# Designing a minibinder for ribosomal protein bS6

The binder covers a β-sheet surface of small ribosomal subunit protein bS6, where hydrophobic side chains lie among charged ones. In the starting design, the binder's second helix rests across this sheet, while its third strand pairs with the target's edge strand and ends beside a target helix.

Target sequence: MNQEEIRMYELVVILRHSLGDPEIQQFIDDYTVRIEQSGSIVIKVDNWGKRKLAYEIKGERKGTYLCFNFQGKGAVIQPLENANRINDVILKSMIIRVEKIASDTVAGNEVEERESAVV

Starting binder, 75 residues: NIELAIRIAKELVKYFGDEIAIERVAERIYEEFEGKITEEDAEKIYKSIRFEDPNIASLAFEKDGEKFEIEIRLN

In silico complex, binder last:
Amino acid sequence: MNQEEIRMYELVVILRHSLGDPEIQQFIDDYTVRIEQSGSIVIKVDNWGKRKLAYEIKGERKGTYLCFNFQGKGAVIQPLENANRINDVILKSMIIRVEKIASDTVAGNEVEERESAVV
Amino acid sequence: NIELAIRIAKELVKYFGDEIAIERVAERIYEEFEGKITEEDAEKIYKSIRFEDPNIASLAFEKDGEKFEIEIRLN
Repeated sequence: MNQEEIRMYELVVILRHSLGDPEIQQFIDDYTVRIEQSGSIVIKVDNWGKRKLAYEIKGERKGTYLCFNFQGKGAVIQPLENANRINDVILKSMIIRVEKIASDTVAGNEVEERESAVV
Repeated sequence: NIELAIRIAKELVKYFGDEIAIERVAERIYEEFEGKITEEDAEKIYKSIRFEDPNIASLAFEKDGEKFEIEIRLN
């Protein structure tokens, strides 16, 4: 069962080069609402400006980079990815999560001497 | 050492064209290690890099006896 812990996410969205400042702001406003409708909280949104892409996406070689920092449950991720995939103004998106792993609870020491049992 | 973090980030994000994403991942790794990344740490991280499919990559690292995972999802 997936645990719906509150986590910190960084979502980078690359928009079509043709969007001007008013259209970019409208996107930010609408997308913030979308994130928050899922029960998440948008911490900040940064506009990183227009950048050259390493490869062509949807016929474009430049795009406007936006960064949404938000917190929420992992259940928010798939709906966002689905919405991004069908949104024509979005060239690419990327989500970064850093998580501490509870590795010291792994039981891996019960089999360390089984192969030396020879009669 | 930020140069080791940049190398790791480039491996994670090659061919996706996200220069800002590379810098963000490098900064994230660098800060998680508090600037004390060794060559041994970098090699373990390189060995842990996985591409789960064309759009999902992950790596794991260990710091001060604690283990962490970074997941990058490209859409």

All structures and outcomes here are computed predictions about the interface, not measurements. Each trial mutates the working design, meaning the best so far. Residues belong to the binder unless labelled as the target's.

## Trial 1

Q: Strand residue R73 touches target I77, forms a salt bridge with target E81 and pairs its backbone with target I95. What does R73S do?

A: Predicted affinity falls, so R73 stays. Serine keeps the backbone pairing and hydrogen-bonds to target E81, but probably cannot replace arginine's charge and reach.

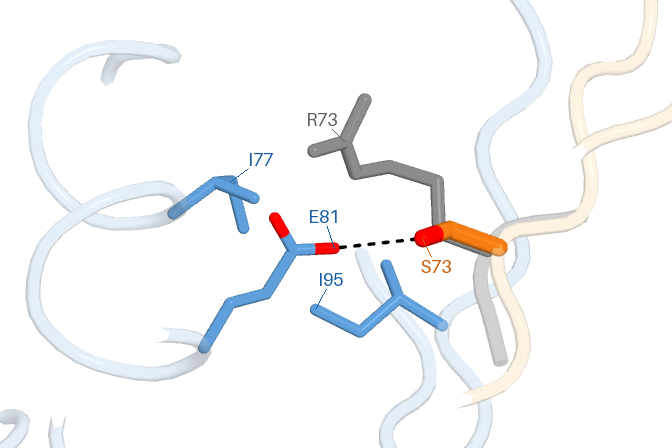
R73S beside target I77, E81 and I95, with the old side chain gray, the new one orange and target residues blue. The close-ups each come from a single predicted structure, whose polar contacts are dashed; the text goes by what most predictions agree on, which may be fewer bonds.

## Trial 2

Q: On the strand, K67 pairs with target I101 and touches target S103, while L74 meets target M94. How do K67N and L74I fare?

A: The ranking is about the same, and neither is kept. N67 retains the pairing and leans against target I101, and I74 still meets target M94, so the essential contacts appear preserved.

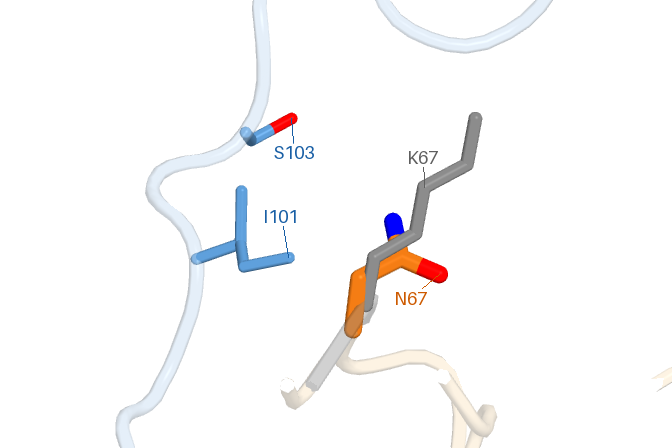
K67N with target I101 and S103.

## Trial 3

Q: Strand residue E66 lies against target K100 in a salt bridge. What follows from E66Y?

A: The mutation is predicted to be tolerated, but is not adopted. Tyrosine contacts target A102, and G65 gains hydrogen bonds to target S103, perhaps offsetting the lost bridge.

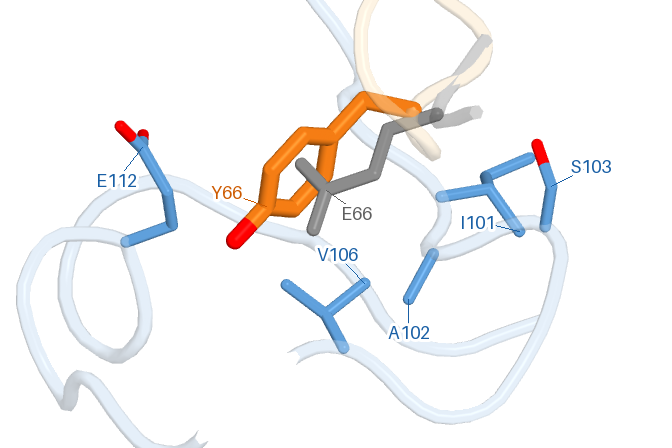
E66Y near target I101, A102 and S103, with the old binder laid onto the new pose.

## Trial 4

Q: Helix residue A21 touches target M94. What happens with A21M?

A: Predicted affinity rises, and M21 enters the working design. It reaches target I14, K92 and S93 as well as M94. The flexible, nonpolar chain probably fills space over the sheet that alanine leaves empty.

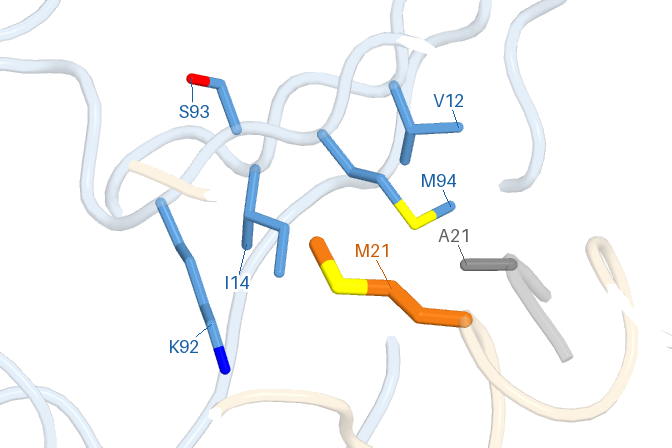
A21M among target V12, I14, K92, S93 and M94.

## Trial 5

Q: Strand residue E71 engages target R97 through backbone pairing, side-chain packing and a salt bridge. How does E71V compare?

A: It is inferior by the score and is dropped. Valine keeps the pairing and packing, which points to the missing charge as the likely cost, although R73 also loses touch with target I77.

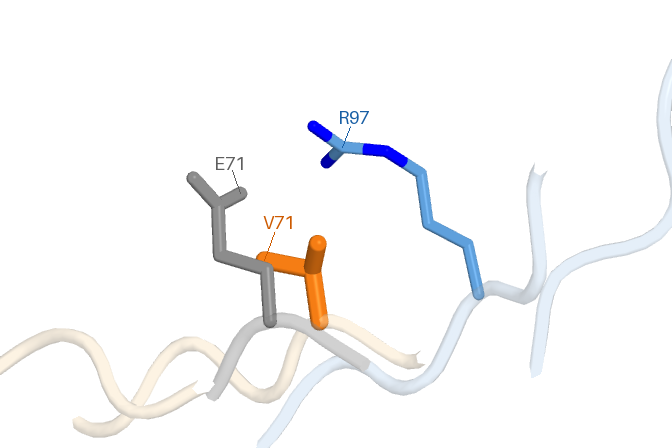
E71V opposite target R97.

## Trial 6

Q: Helix residue E32 grazes target V98, and strand residue F68 rests against target K100. What do E32M and F68Y do together?

A: Predicted affinity is essentially unchanged, and the working design stands. M32 settles against target V98 and Y68 keeps a ring against target K100. The added nonpolar contact brings no evident gain here.

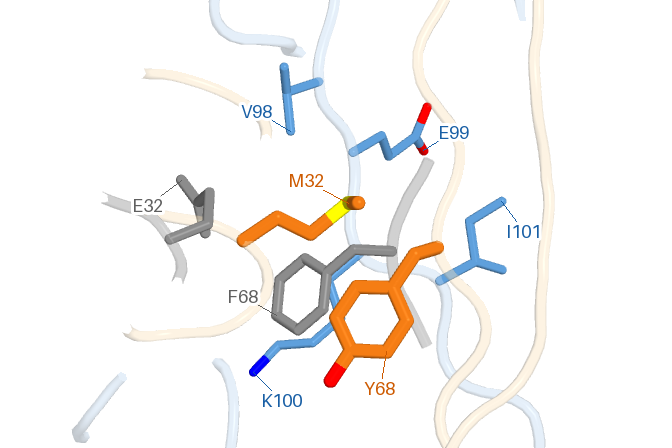
F68Y and E32M along target V98, E99, K100 and I101.

## Trial 7

Q: On the helix, I20 contacts target W48, R51 and Y65, and R28 meets target V98. On the strand, E66 skims target K100, and R73 engages target I77 and E81. What comes of I20L, R28V, E66Q and R73K?

A: The combination ranks worse and is discarded. L20 keeps the same partners, V28 meets target I96, and Q66 brushes target I101. K73 preserves the salt bridge but loses target I77, while M21 loses target I14. Those packing losses may matter, but no single mutation can be blamed.

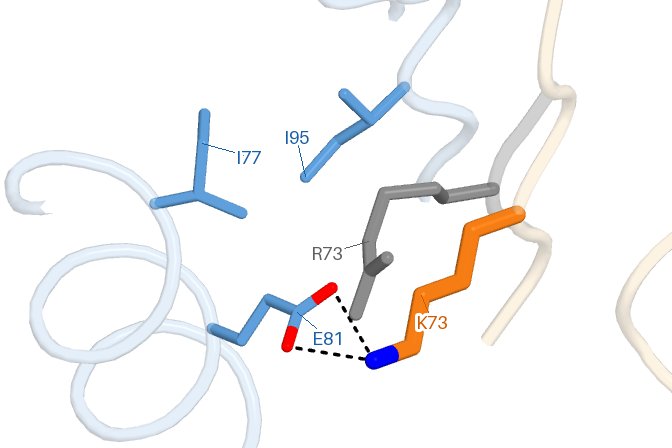
R73K beside target I77, E81 and I95.

## Trial 8

Q: Helix residue M21 nestles among target I14, K92, S93 and M94, while strand residue E66 only skims target K100. What is the effect of M21K with E66Q?

A: Predicted affinity is far lower, and both are rejected. The binder cannot be placed reliably, so its new contacts are unknown. A charge in a largely nonpolar site beside target K92 is a plausible cause, though M21K is not tested alone.

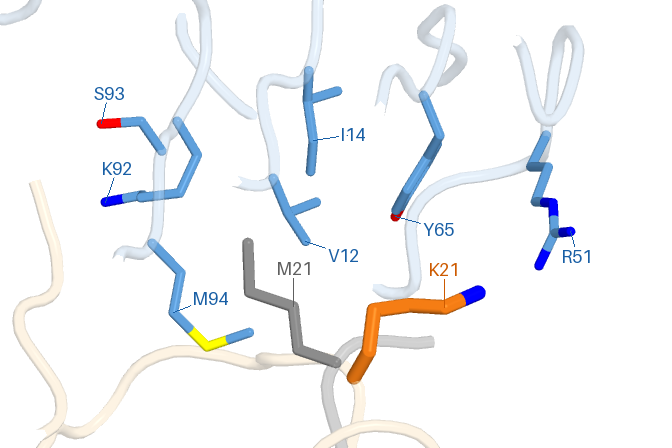
M21K with nearby target residues including V12, I14, K92 and M94.

## Trial 9

Q: The backbone of loop residue F16 hydrogen-bonds to target Y55 and K92, and helix residue E32 grazes target V98. On the strand, I72 contacts target M94 and I96, and N75 bonds to the backbones of target E81 and S93. How do F16L, E32M, I72V and N75Q fare?

A: This variant is superior by the score, and all four carry forward. L16 keeps the bond to target K92, M32 rests on target V98, and V72 retains target M94. Q75 adds packing against target E81 and a further hydrogen bond to target S93. Glutamine's extra reach may help, but the credit belongs to the set.

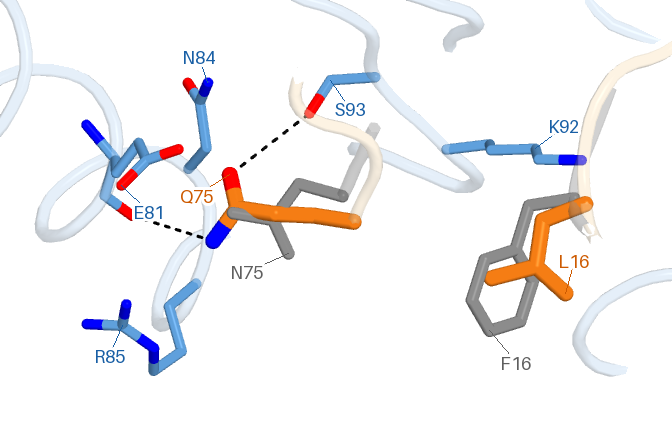
N75Q and F16L with target E81, N84, R85, K92 and S93.

## Trial 10

Q: Loop residue D18 hydrogen-bonds to target Y65, and helix residue R28 bridges to target E10 while touching target I96 and V98. Strand residues E71 and L74 meet target R97 and M94, respectively. What do D18R, R28F, E71M and L74P produce?

A: The set is predicted to be severely damaging and is not kept. No dependable pose emerges. Possible reasons include removing the charges behind two salt bridges and introducing proline, which tends to disrupt strands.

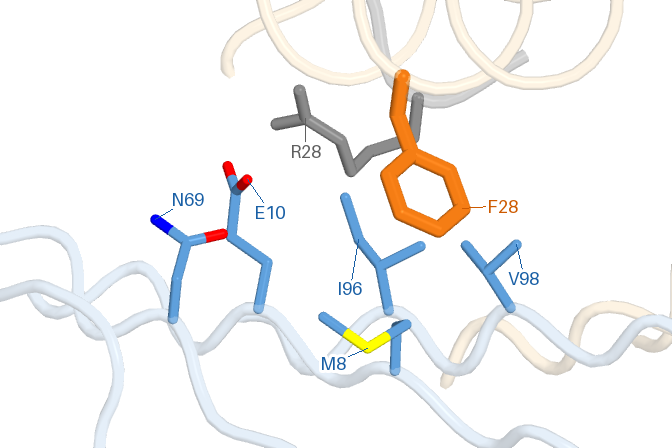
R28F near target E10, I96 and V98, with the variant laid onto the earlier design's pose.

## Trial 11

Q: In the loops, G17 lightly contacts target K92, and I37 has no consistent target partner. What happens with G17K and I37L?

A: Predicted affinity is higher, and both join the working design. K17 lies against target Y55, and M21 gains contacts with target V12, I14 and S93, although L16 loses its bond to target K92. Lysine's long chain may suit the aromatic ring. L37 still lacks a steady partner, but could act indirectly.

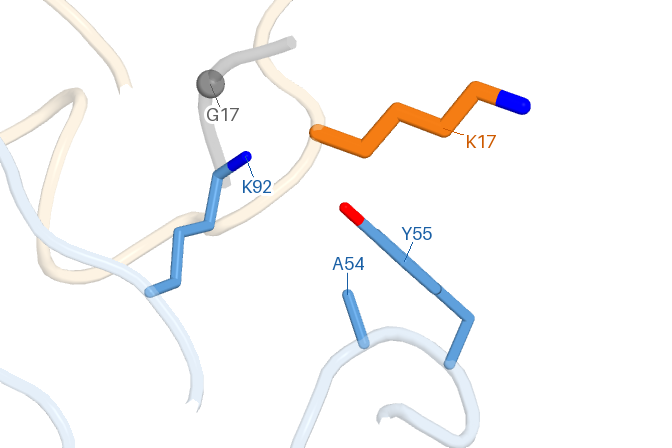
G17K near target A54, Y55 and K92.

## Trial 12

Q: On the helix, M21 fills the site around target I14 and M94, and R24 touches target W48 while bridging to target E10. Loop residue E34 skims target K100, and terminal Q75 bonds to target E81, N84 and S93. How do M21S, R24M, E34Y and Q75H compare?

A: Predicted affinity falls sharply, so none is retained. The pose shifts, leaving S21 and Y34 without stable contacts and H75 engaging target E81 and K92. M24 takes over much of M21's site but cannot bridge to target E10. Losing the original helix anchors is a likely, though unisolated, cause.

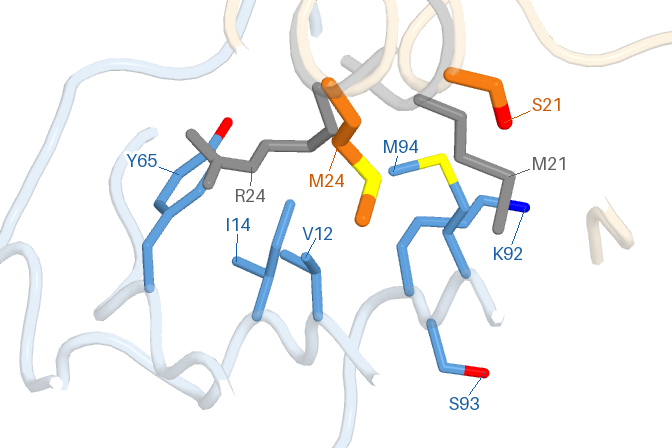
R24M and M21S near target V12, I14 and M94, with the old binder laid onto the new pose.

## Trial 13

Q: Loop residue D18 bonds to target Y65. Along the strand, E71 and R73 bridge to target R97 and E81, and Q75 bonds to target E81, N84 and S93. What results from D18G, E71D, R73K and Q75A?

A: The variant ranks far worse and is set aside, with no trustworthy pose to inspect. Both strand charges survive on shorter chains, so reduced reach may contribute, as may the loss of polar side chains at 18 and 75.

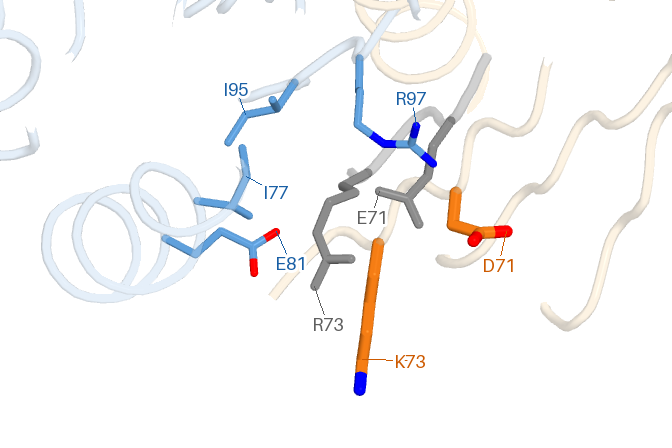
E71D and R73K near target I77, E81, I95 and R97, with the variant laid onto the earlier design's pose.

## Trial 14

Q: Helix residue R24 lies against target W48 and bridges to target E10, while strand residue F68 touches target K100. What do R24W and F68Y do?

A: The pair is far inferior by the score and is dropped. Y68 keeps its contact. W24 hydrogen-bonds to target E10 and touches target V12, W48, M94 and I96, but the salt bridge disappears and M21 loses target K92 and S93. Since F68Y is tolerated in trial 6, the likelier culprit is tryptophan, which is uncharged and may crowd its neighbours.

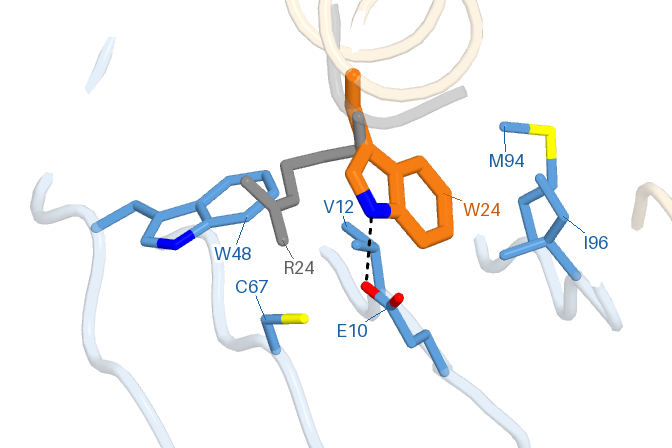
R24W among target E10, V12, W48, M94 and I96.

## Trial 15

Q: Strand residue E66 forms a salt bridge with target K100. How does E66I fare?

A: Predicted affinity holds about level, and E66 stays. Isoleucine rests against target K100, and G65 gains a backbone bond to target S103. As with E66Y, this bridge seems replaceable.

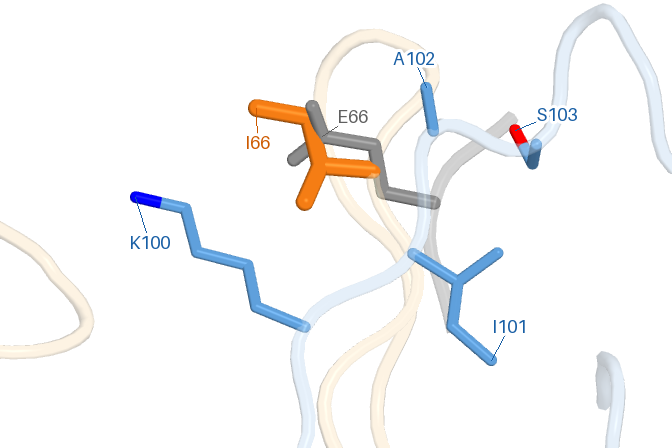
E66I beside target K100, I101, A102 and S103.

## Trial 16

Q: Strand residue E69 bridges to target R97 and pairs its backbone with target E99, whose like charge lies close. What does E69S change?

A: The design ranks about the same, so E69 remains. Serine keeps only the backbone pairing. Removing an attraction and a repulsion together may roughly cancel.

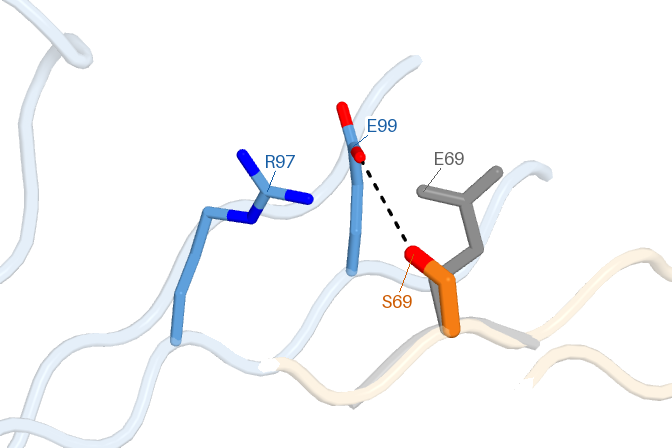
E69S opposite target R97 and E99.

## The resulting design

The best design comes from trial 11. It carries F16L, G17K, A21M, E32M, I37L, I72V and N75Q, ranks far better than the start, and has a confidently predicted interface.

Final sequence: NIELAIRIAKELVKYLKDEIMIERVAERIYEMFEGKLTEEDAEKIYKSIRFEDPNIASLAFEKDGEKFEIEVRLQ

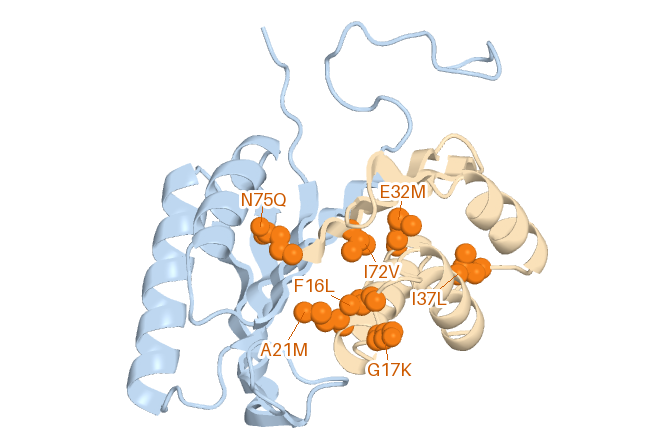
The final complex, with the target pale blue, the binder pale orange and side chains that differ from the start as orange spheres.

## What this target wants

The predictions favor a binder strand paired along target S93 to I101, with glutamate at 71 facing target R97 and arginine at 73 reaching target E81 and I77. Nonpolar residues at 70, 72 and 74 cover target V98, I96 and M94. On the helix, they favor methionine at 21, over target V12, I14 and M94, and arginine at 24, beside target E10 and W48.

K17, M32 and Q75 appear useful, and D18 and R28 worth keeping, though that evidence comes from grouped mutations. Positions 66 to 69 tolerate the substitutions tried alone or in neutral pairs. The predictions discourage removing the charge at 71 or 73 and, less certainly, placing a charged or small polar residue at 21, a bulky aromatic at 24 or proline in the pairing strand.